Q: What surface of the target does this binder cover?

A: A mostly helical face of a YpoC-like domain-containing protein from Bacillaceae, where acidic and polar side chains lie among hydrophobic patches. The binder is an antibody Fv. All structures and binding outcomes here come from computer prediction, and none is measured.

Q: The target sequence is: MSKPNSVEYQRYFAEWIQLKGHLVLSFKVKNDARNELMEQGINLLTVIIDNATGITPINFSDRITFIKQNKNNYTAFRQLDELFKEMKKKIAVMLILKK

The starting design is: VH: QVQLVQSGAEVKKPGSSVKVSCKASGGSSSYSAYSWVRQAPGQGLEWMGWIVPAFGTTNYAQKFQGRVIITADESSNTAYMELNSLKSEDTAVYYCAKTKPADVVLPAGGGQIILEIWGQGTMVTVSS VL: DIVLTQTPLSLPVSLGDQASISCRSSQSVRRVLGDSQLHWYLQKPGQSPKLLIYKASKRASGVPDRFSGSGSGTDFTLKISRVEAEDLGVYFCSQSNPSPPLTFGAGTKLELK

How do they meet?

A: Numbering runs sequentially along each chain, with no antibody scheme. Heavy CDR-H1 and CDR-H2 sit around target His22, CDR-H3 crosses target Gln40 and Asn43, and light CDR-L1 reaches target Asp50 and Phe60.

Q: The first round puts valine in place of heavy Tyr31, histidine in place of light Arg31 and tryptophan in place of light Asn97. Is binding unchanged?

A: No, predicted binding drops sharply. Heavy Tyr31 starts out hydrogen-bonded to target His22 and light Arg31 salt-bridged to target Asp50, while light Asn97 has no steady contact. The variant has no reliable pose. Losing either bond could matter, but no single swap can be blamed.

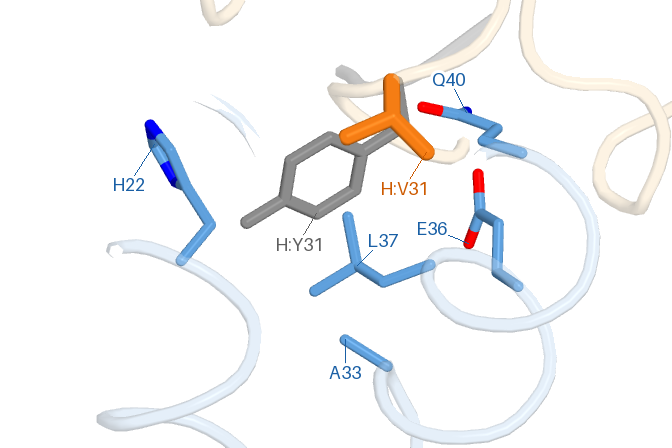
Valine (orange) in place of heavy Tyr31 (gray), overlaid on the earlier pose near target His22, Glu36 and Leu37 (blue). Dashes in these pictures mark polar contacts in a single prediction; only those that persist from model to model count as bonds in the text.

Q: Is isoleucine in place of heavy Val104 predicted to strengthen or weaken binding?

A: To weaken it greatly. The valine, in CDR-H3, rests against target Gln40, and the variant cannot be placed with confidence. The contacts don't explain why one extra carbon costs so much.

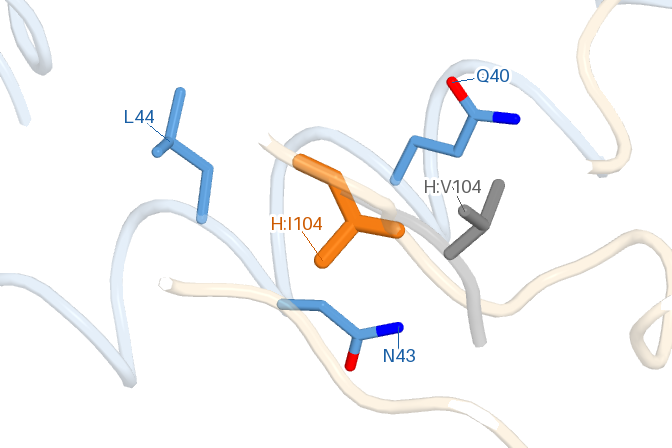
Isoleucine in place of heavy Val104, with target Gln40, Asn43 and Leu44.

Q: With arginine in place of heavy Asp103, arginine in place of light Leu33 and alanine in place of light Pro98, is binding tighter than in the working design?

A: No, it is modelled as far looser, with no dependable pose. Heavy Asp103 and light Pro98 only graze the target, whereas light Leu33 nestles against target Thr46, Phe60 and Ile64. A charge may suit that greasy patch poorly, though that swap isn't isolated.

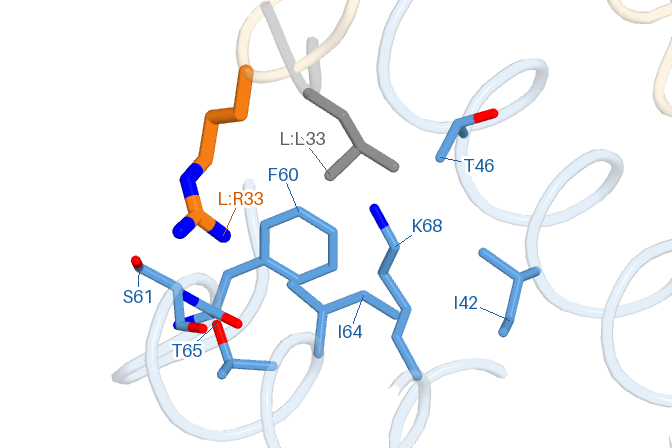
Arginine in place of light Leu33, overlaid on the earlier pose near target Thr46, Phe60 and Ile64.

Q: Take leucine in place of heavy Pro101, proline in place of heavy Ala108 and glutamine in place of light Arg31. Is affinity likely to rise or fall?

A: It is expected to fall steeply, and the new contacts are uncertain. In the working design, heavy Pro101 touches target Glu36 and the heavy Ala108 backbone bonds to target Glu15. Proline has no backbone hydrogen to donate, and glutamine cannot form a salt bridge with target Asp50; either might contribute.

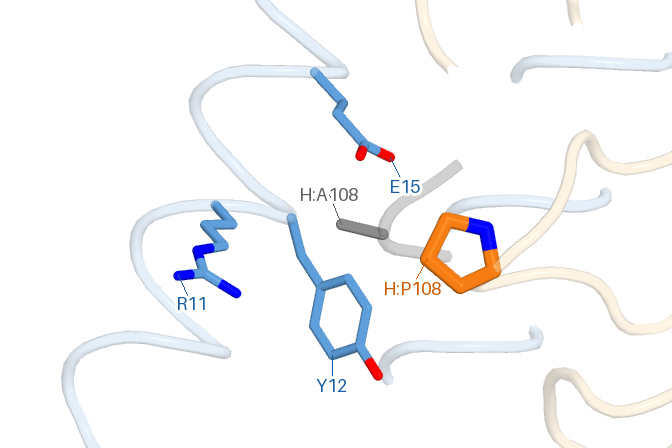
Proline in place of heavy Ala108, overlaid on the earlier pose near target Arg11, Tyr12 and Glu15.

Q: With just asparagine in place of heavy Pro101, does the binder hold on as well as before?

A: No, its predicted hold is much poorer. The proline lies against target Glu36, its backbone bonded to target Gln40, and the variant finds no clear pose. Short, polar asparagine may replace that packing badly.

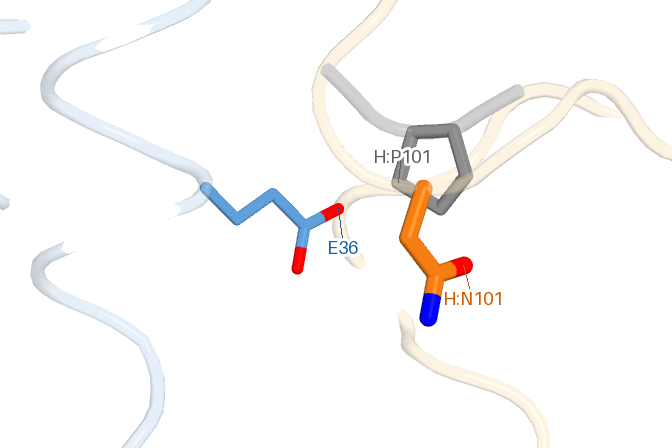
Asparagine in place of heavy Pro101, with target Glu36.

Q: Do leucine in place of heavy Ala108, alanine in place of light Val32 and tyrosine in place of light Leu33 bring a gain in affinity?

A: No, computed affinity is about the same. Heavy Leu108 loses target Glu15. Light Ala32 gives up valine's packing but keeps the backbone bond to target Asp50, and light Tyr33 still meets target Phe60. These positions appear to have some latitude, but the starting sequence remains the working design.

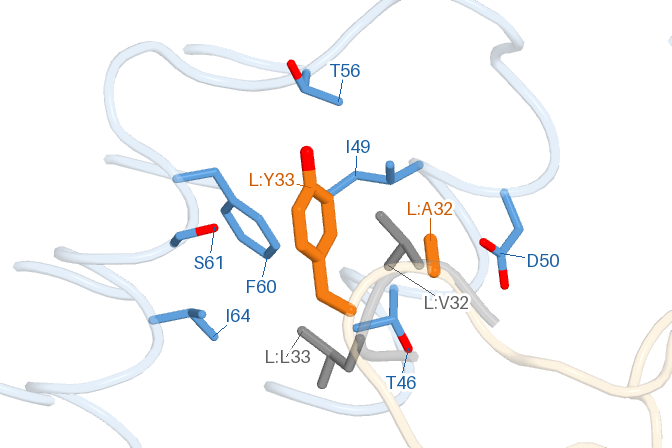
Tyrosine in place of light Leu33 and alanine in place of light Val32, with target Thr46, Asp50 and Phe60.

Q: Does lysine in place of both heavy Pro101 and heavy Ala102, with tryptophan in place of light Arg31, leave binding unchanged?

A: No, predicted binding goes far down, leaving no trustworthy pose. Heavy Ala102 sits against target Glu39 and bonds through its backbone to target Asn43, so a long side chain may crowd it out. Tryptophan also removes the charge paired with target Asp50. The effects can't be separated.

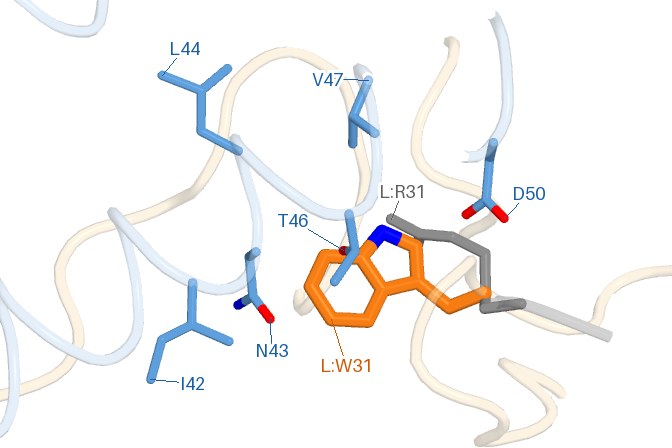
Tryptophan in place of light Arg31, overlaid on the earlier pose near target Thr46, Val47 and Asp50.

Q: Do tyrosine in place of heavy Phe55, glutamine in place of heavy Asp103 and leucine in place of heavy Val104 strengthen or weaken binding?

A: They are predicted to weaken it. Heavy Phe55, in CDR-H2, covers target Gln18, Leu19 and His22, while the other two lie by target Asn43 and Gln40. With the variant's placement uncertain, the contacts don't identify a cause.

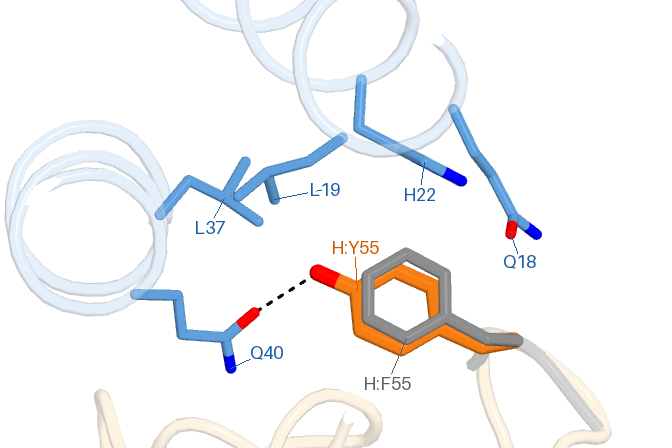
Tyrosine in place of heavy Phe55, with target Gln18, Leu19 and His22.

Q: With proline in place of heavy Ala102, glutamine in place of heavy Asp103 and leucine in place of heavy Val104, does it bind more tightly?

A: No, far less tightly in the prediction, and without a settled pose. This stretch of CDR-H3 runs along target Glu39, Gln40 and Asn43. Proline could distort the backbone that bonds to target Asn43, but its neighbors change too.

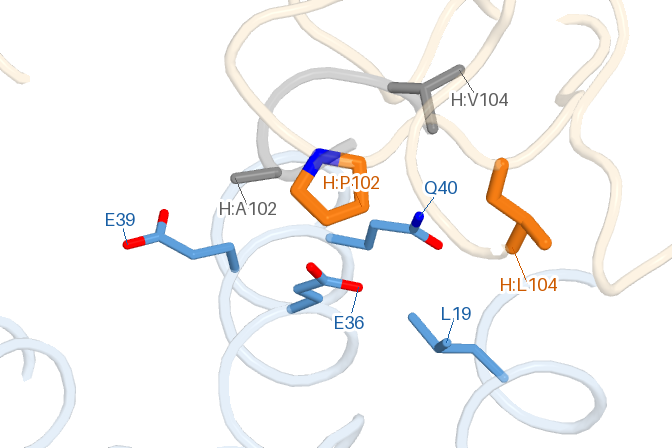
Proline in place of heavy Ala102 and leucine in place of heavy Val104, with target Glu39 and Gln40.

Q: Assess lysine in place of heavy Tyr31, alanine in place of heavy Pro101 and alanine in place of heavy Gly111. Is affinity gained or lost?

A: A large loss is expected. Heavy Tyr31 and Pro101 both lean on target Glu36, while heavy Gly111 only brushes target Val47. No reliable pose emerges; losing the tyrosine ring is one plausible cause.

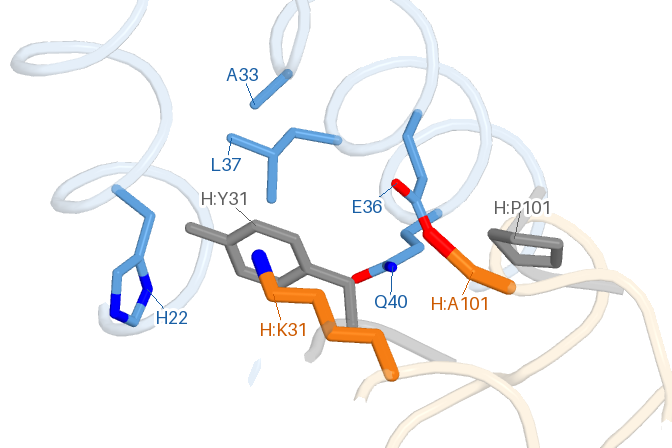
Lysine in place of heavy Tyr31 and alanine in place of heavy Pro101, with target His22, Glu36 and Gln40.

Q: With glycine in place of heavy Ala102, does it still hold on as well?

A: Yes, and it is predicted to hold better. Glycine loses the contact with target Glu39, keeps the bond to target Asn43 and adds a backbone-to-backbone hydrogen bond with target Gln40. The heavy Asp103 backbone also bonds to that glutamine, and heavy Leu106 reaches target Val47. Heavy Val104 shifts from target Gln40 to Asn43, while heavy Val105 leaves target Asn43 and Leu44. Removing the methyl group probably lets the loop settle closer to the helix. This becomes the working design.

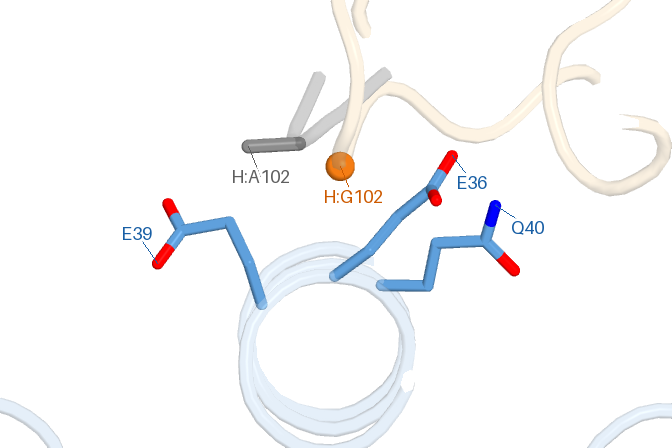
Glycine in place of heavy Ala102, with target Glu36, Glu39 and Gln40.

Q: Is alanine in place of light Pro98 a gain-of-affinity swap?

A: No, modelled affinity hardly moves. This CDR-L3 proline now rests on target Val47, whereas alanine only skims target Met1, so that packing seems dispensable. The swap isn't kept.

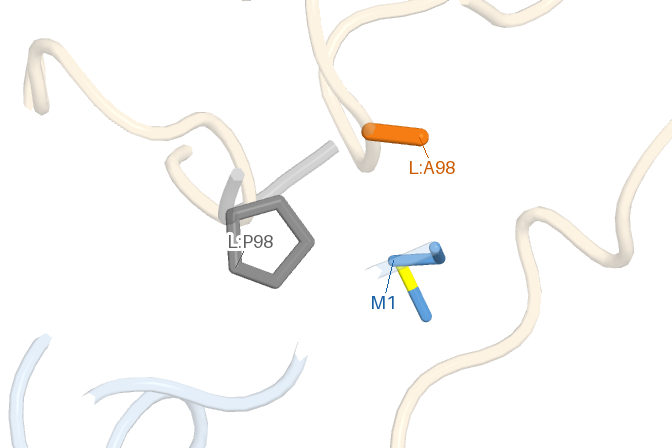
Alanine in place of light Pro98, with the old binder overlaid on the new pose near target Met1.

Q: Is binding unchanged by serine in place of heavy Tyr31, leucine in place of heavy Asp103 and leucine in place of light Pro98?

A: No, computed binding falls a long way, and the pose is unresolved. Serine is probably too small to cover target His22, Ala33 and Leu37 as tyrosine does. The other swaps may also disturb contacts with target Gln40 and Val47.

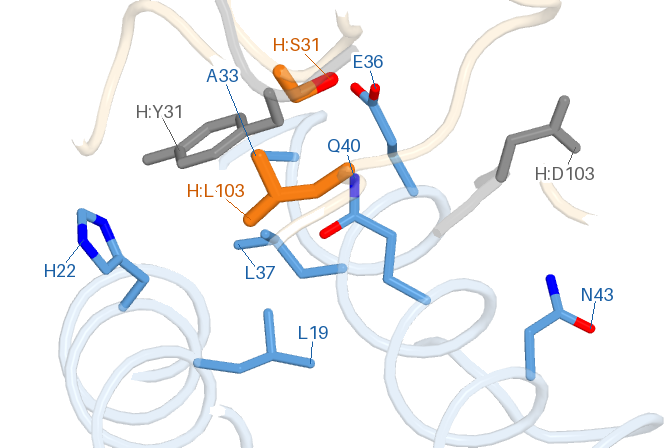
Serine in place of heavy Tyr31 and leucine in place of heavy Asp103, overlaid on the earlier pose near target His22, Leu37 and Gln40.

Q: What about lysine in place of heavy Thr57, isoleucine in place of heavy Val104 and aspartate in place of light Ser36: stronger or weaker?

A: Predicted to be stronger, and all three join the working design. Where threonine has no steady contact, heavy Lys57 forms a salt bridge with target Glu15 and a hydrogen bond with target Gln18. Heavy Ile104 extends valine's packing from target Asn43 to Gln40 and Leu44 as well. Light position 36 has no lasting contact either way. Since the same isoleucine fares badly in the starting design, heavy Gly102 or the accompanying swaps may help accommodate it.

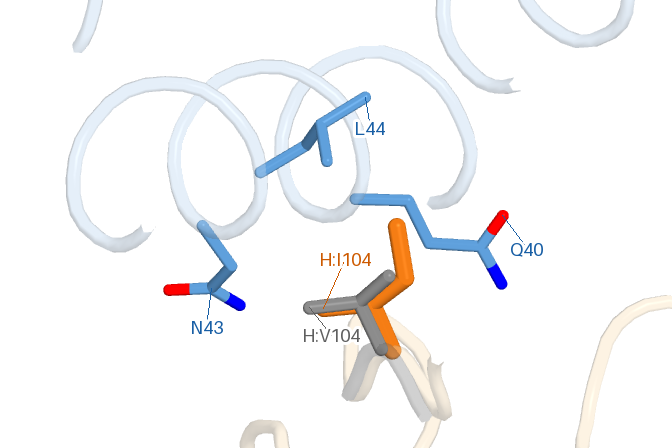
Isoleucine in place of heavy Val104, with target Gln40, Asn43 and Leu44.

Q: Do leucine in place of heavy Ser32, tyrosine in place of heavy Phe55 and tyrosine in place of heavy Gly102 make binding tighter?

A: No, it is modelled as much looser, with no convincing pose. Leucine cannot make serine's side-chain hydrogen bond to target Glu36, and a ring at heavy 102 may push the backbone off target Gln40 and Asn43. The part played by heavy 55, previously against target Gln18 and His22, is unclear.

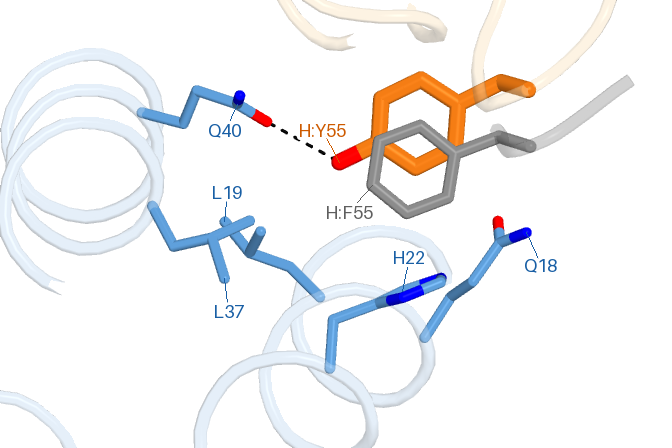
Tyrosine in place of heavy Phe55, with target Gln18, His22 and Gln40.

Q: Is methionine in place of heavy Tyr31 likely to gain or lose affinity?

A: It is expected to lose a great deal. Tyrosine hydrogen-bonds to target His22 and lies against target Ala33 and Leu37, while the variant can't be placed reliably. This lone swap suggests that a flexible hydrophobic chain cannot stand in for the ring and its hydroxyl.

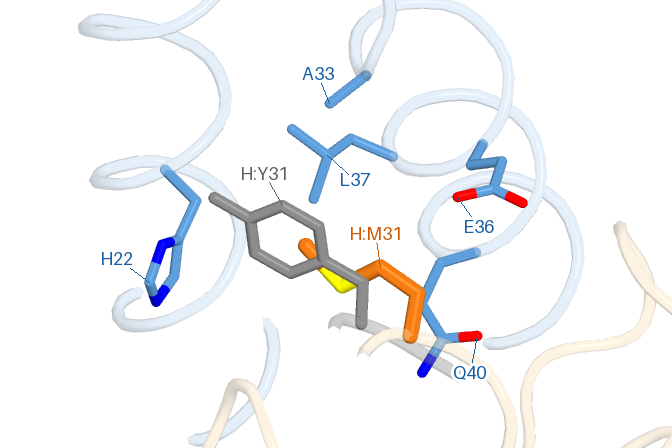
Methionine in place of heavy Tyr31, with target His22, Ala33 and Leu37.

Q: With tyrosine in place of heavy Phe55, lysine in place of heavy Pro101 and leucine in place of heavy Gln112, does it hold on as well as before?

A: Yes, the predicted hold is even better, and all three are kept. Heavy Tyr55 stays on target Gln18 and His22 and adds a hydrogen bond to target Gln40. Heavy Lys101 lies against target Glu36 as proline does, with no salt bridge. Heavy Leu112 presses on target Asn43 and hydrophobic Val47, where glutamine scarcely reaches the surface.

Elsewhere, light Leu33 gains target Ile49, but heavy Gly102 loses its bond to target Gln40, heavy Leu106 leaves target Val47 and light Val32 leaves target Thr46. No one swap can take the credit, and both the tyrosine and the lysine also appear in losing rounds.

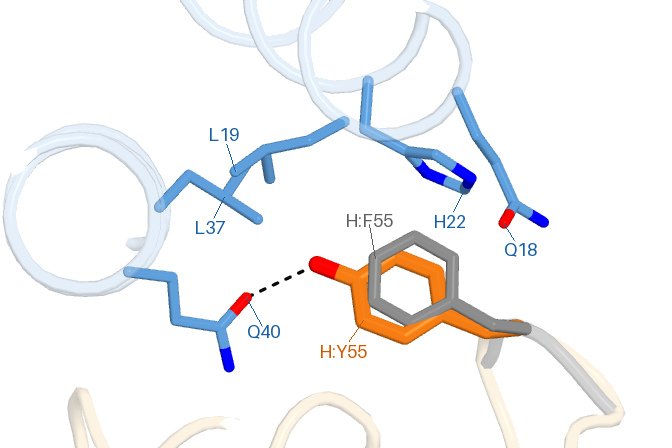
Tyrosine in place of heavy Phe55, with target Gln18, His22 and Gln40.

Q: Which design comes out best overall?

A: This one, predicted to bind far better than the start, with a confidently modelled interface. It carries heavy Tyr55, Lys57, Lys101, Gly102, Ile104 and Leu112, plus light Asp36.

Its sequence is: VH: QVQLVQSGAEVKKPGSSVKVSCKASGGSSSYSAYSWVRQAPGQGLEWMGWIVPAYGKTNYAQKFQGRVIITADESSNTAYMELNSLKSEDTAVYYCAKTKKGDIVLPAGGGLIILEIWGQGTMVTVSS VL: DIVLTQTPLSLPVSLGDQASISCRSSQSVRRVLGDDQLHWYLQKPGQSPKLLIYKASKRASGVPDRFSGSGSGTDFTLKISRVEAEDLGVYFCSQSNPSPPLTFGAGTKLELK

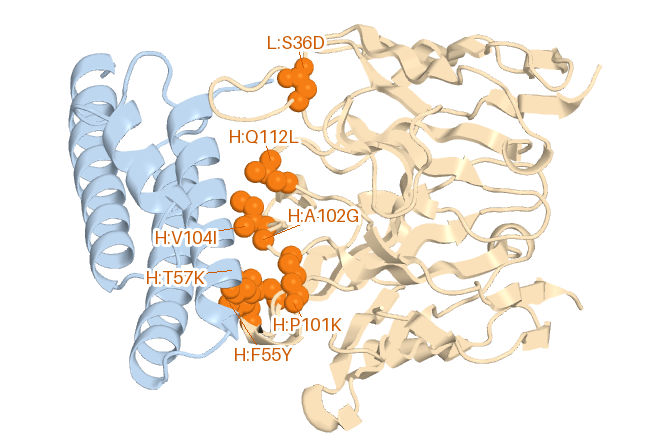
The whole final complex, with the target pale blue, the binder pale orange and the side chains that differ from the start as orange spheres.

Q: So what does this target want from a binder?

A: The predictions most clearly favor tyrosine at heavy 31, against target His22, and glycine at heavy 102, where the CDR-H3 backbone runs along target Gln40 and Asn43. In combination, they favor branched hydrophobic side chains at heavy 104 and 112 near target Leu44 and Val47, tyrosine at heavy 55 and a positive charge at heavy 57 facing target Glu15. On the light chain, they appear to favor arginine at 31 for target Asp50 and a hydrophobic or aromatic residue at 33 for target Phe60.

They disfavor replacing heavy Tyr31 and, on evidence from combined swaps only, bulk or proline at heavy 102, a charge at light 33 or the loss of light Arg31. Heavy 101 and 104 call for care: lone swaps there fare badly in the starting design, and changes are favored only alongside others, with heavy Gly102 already in place.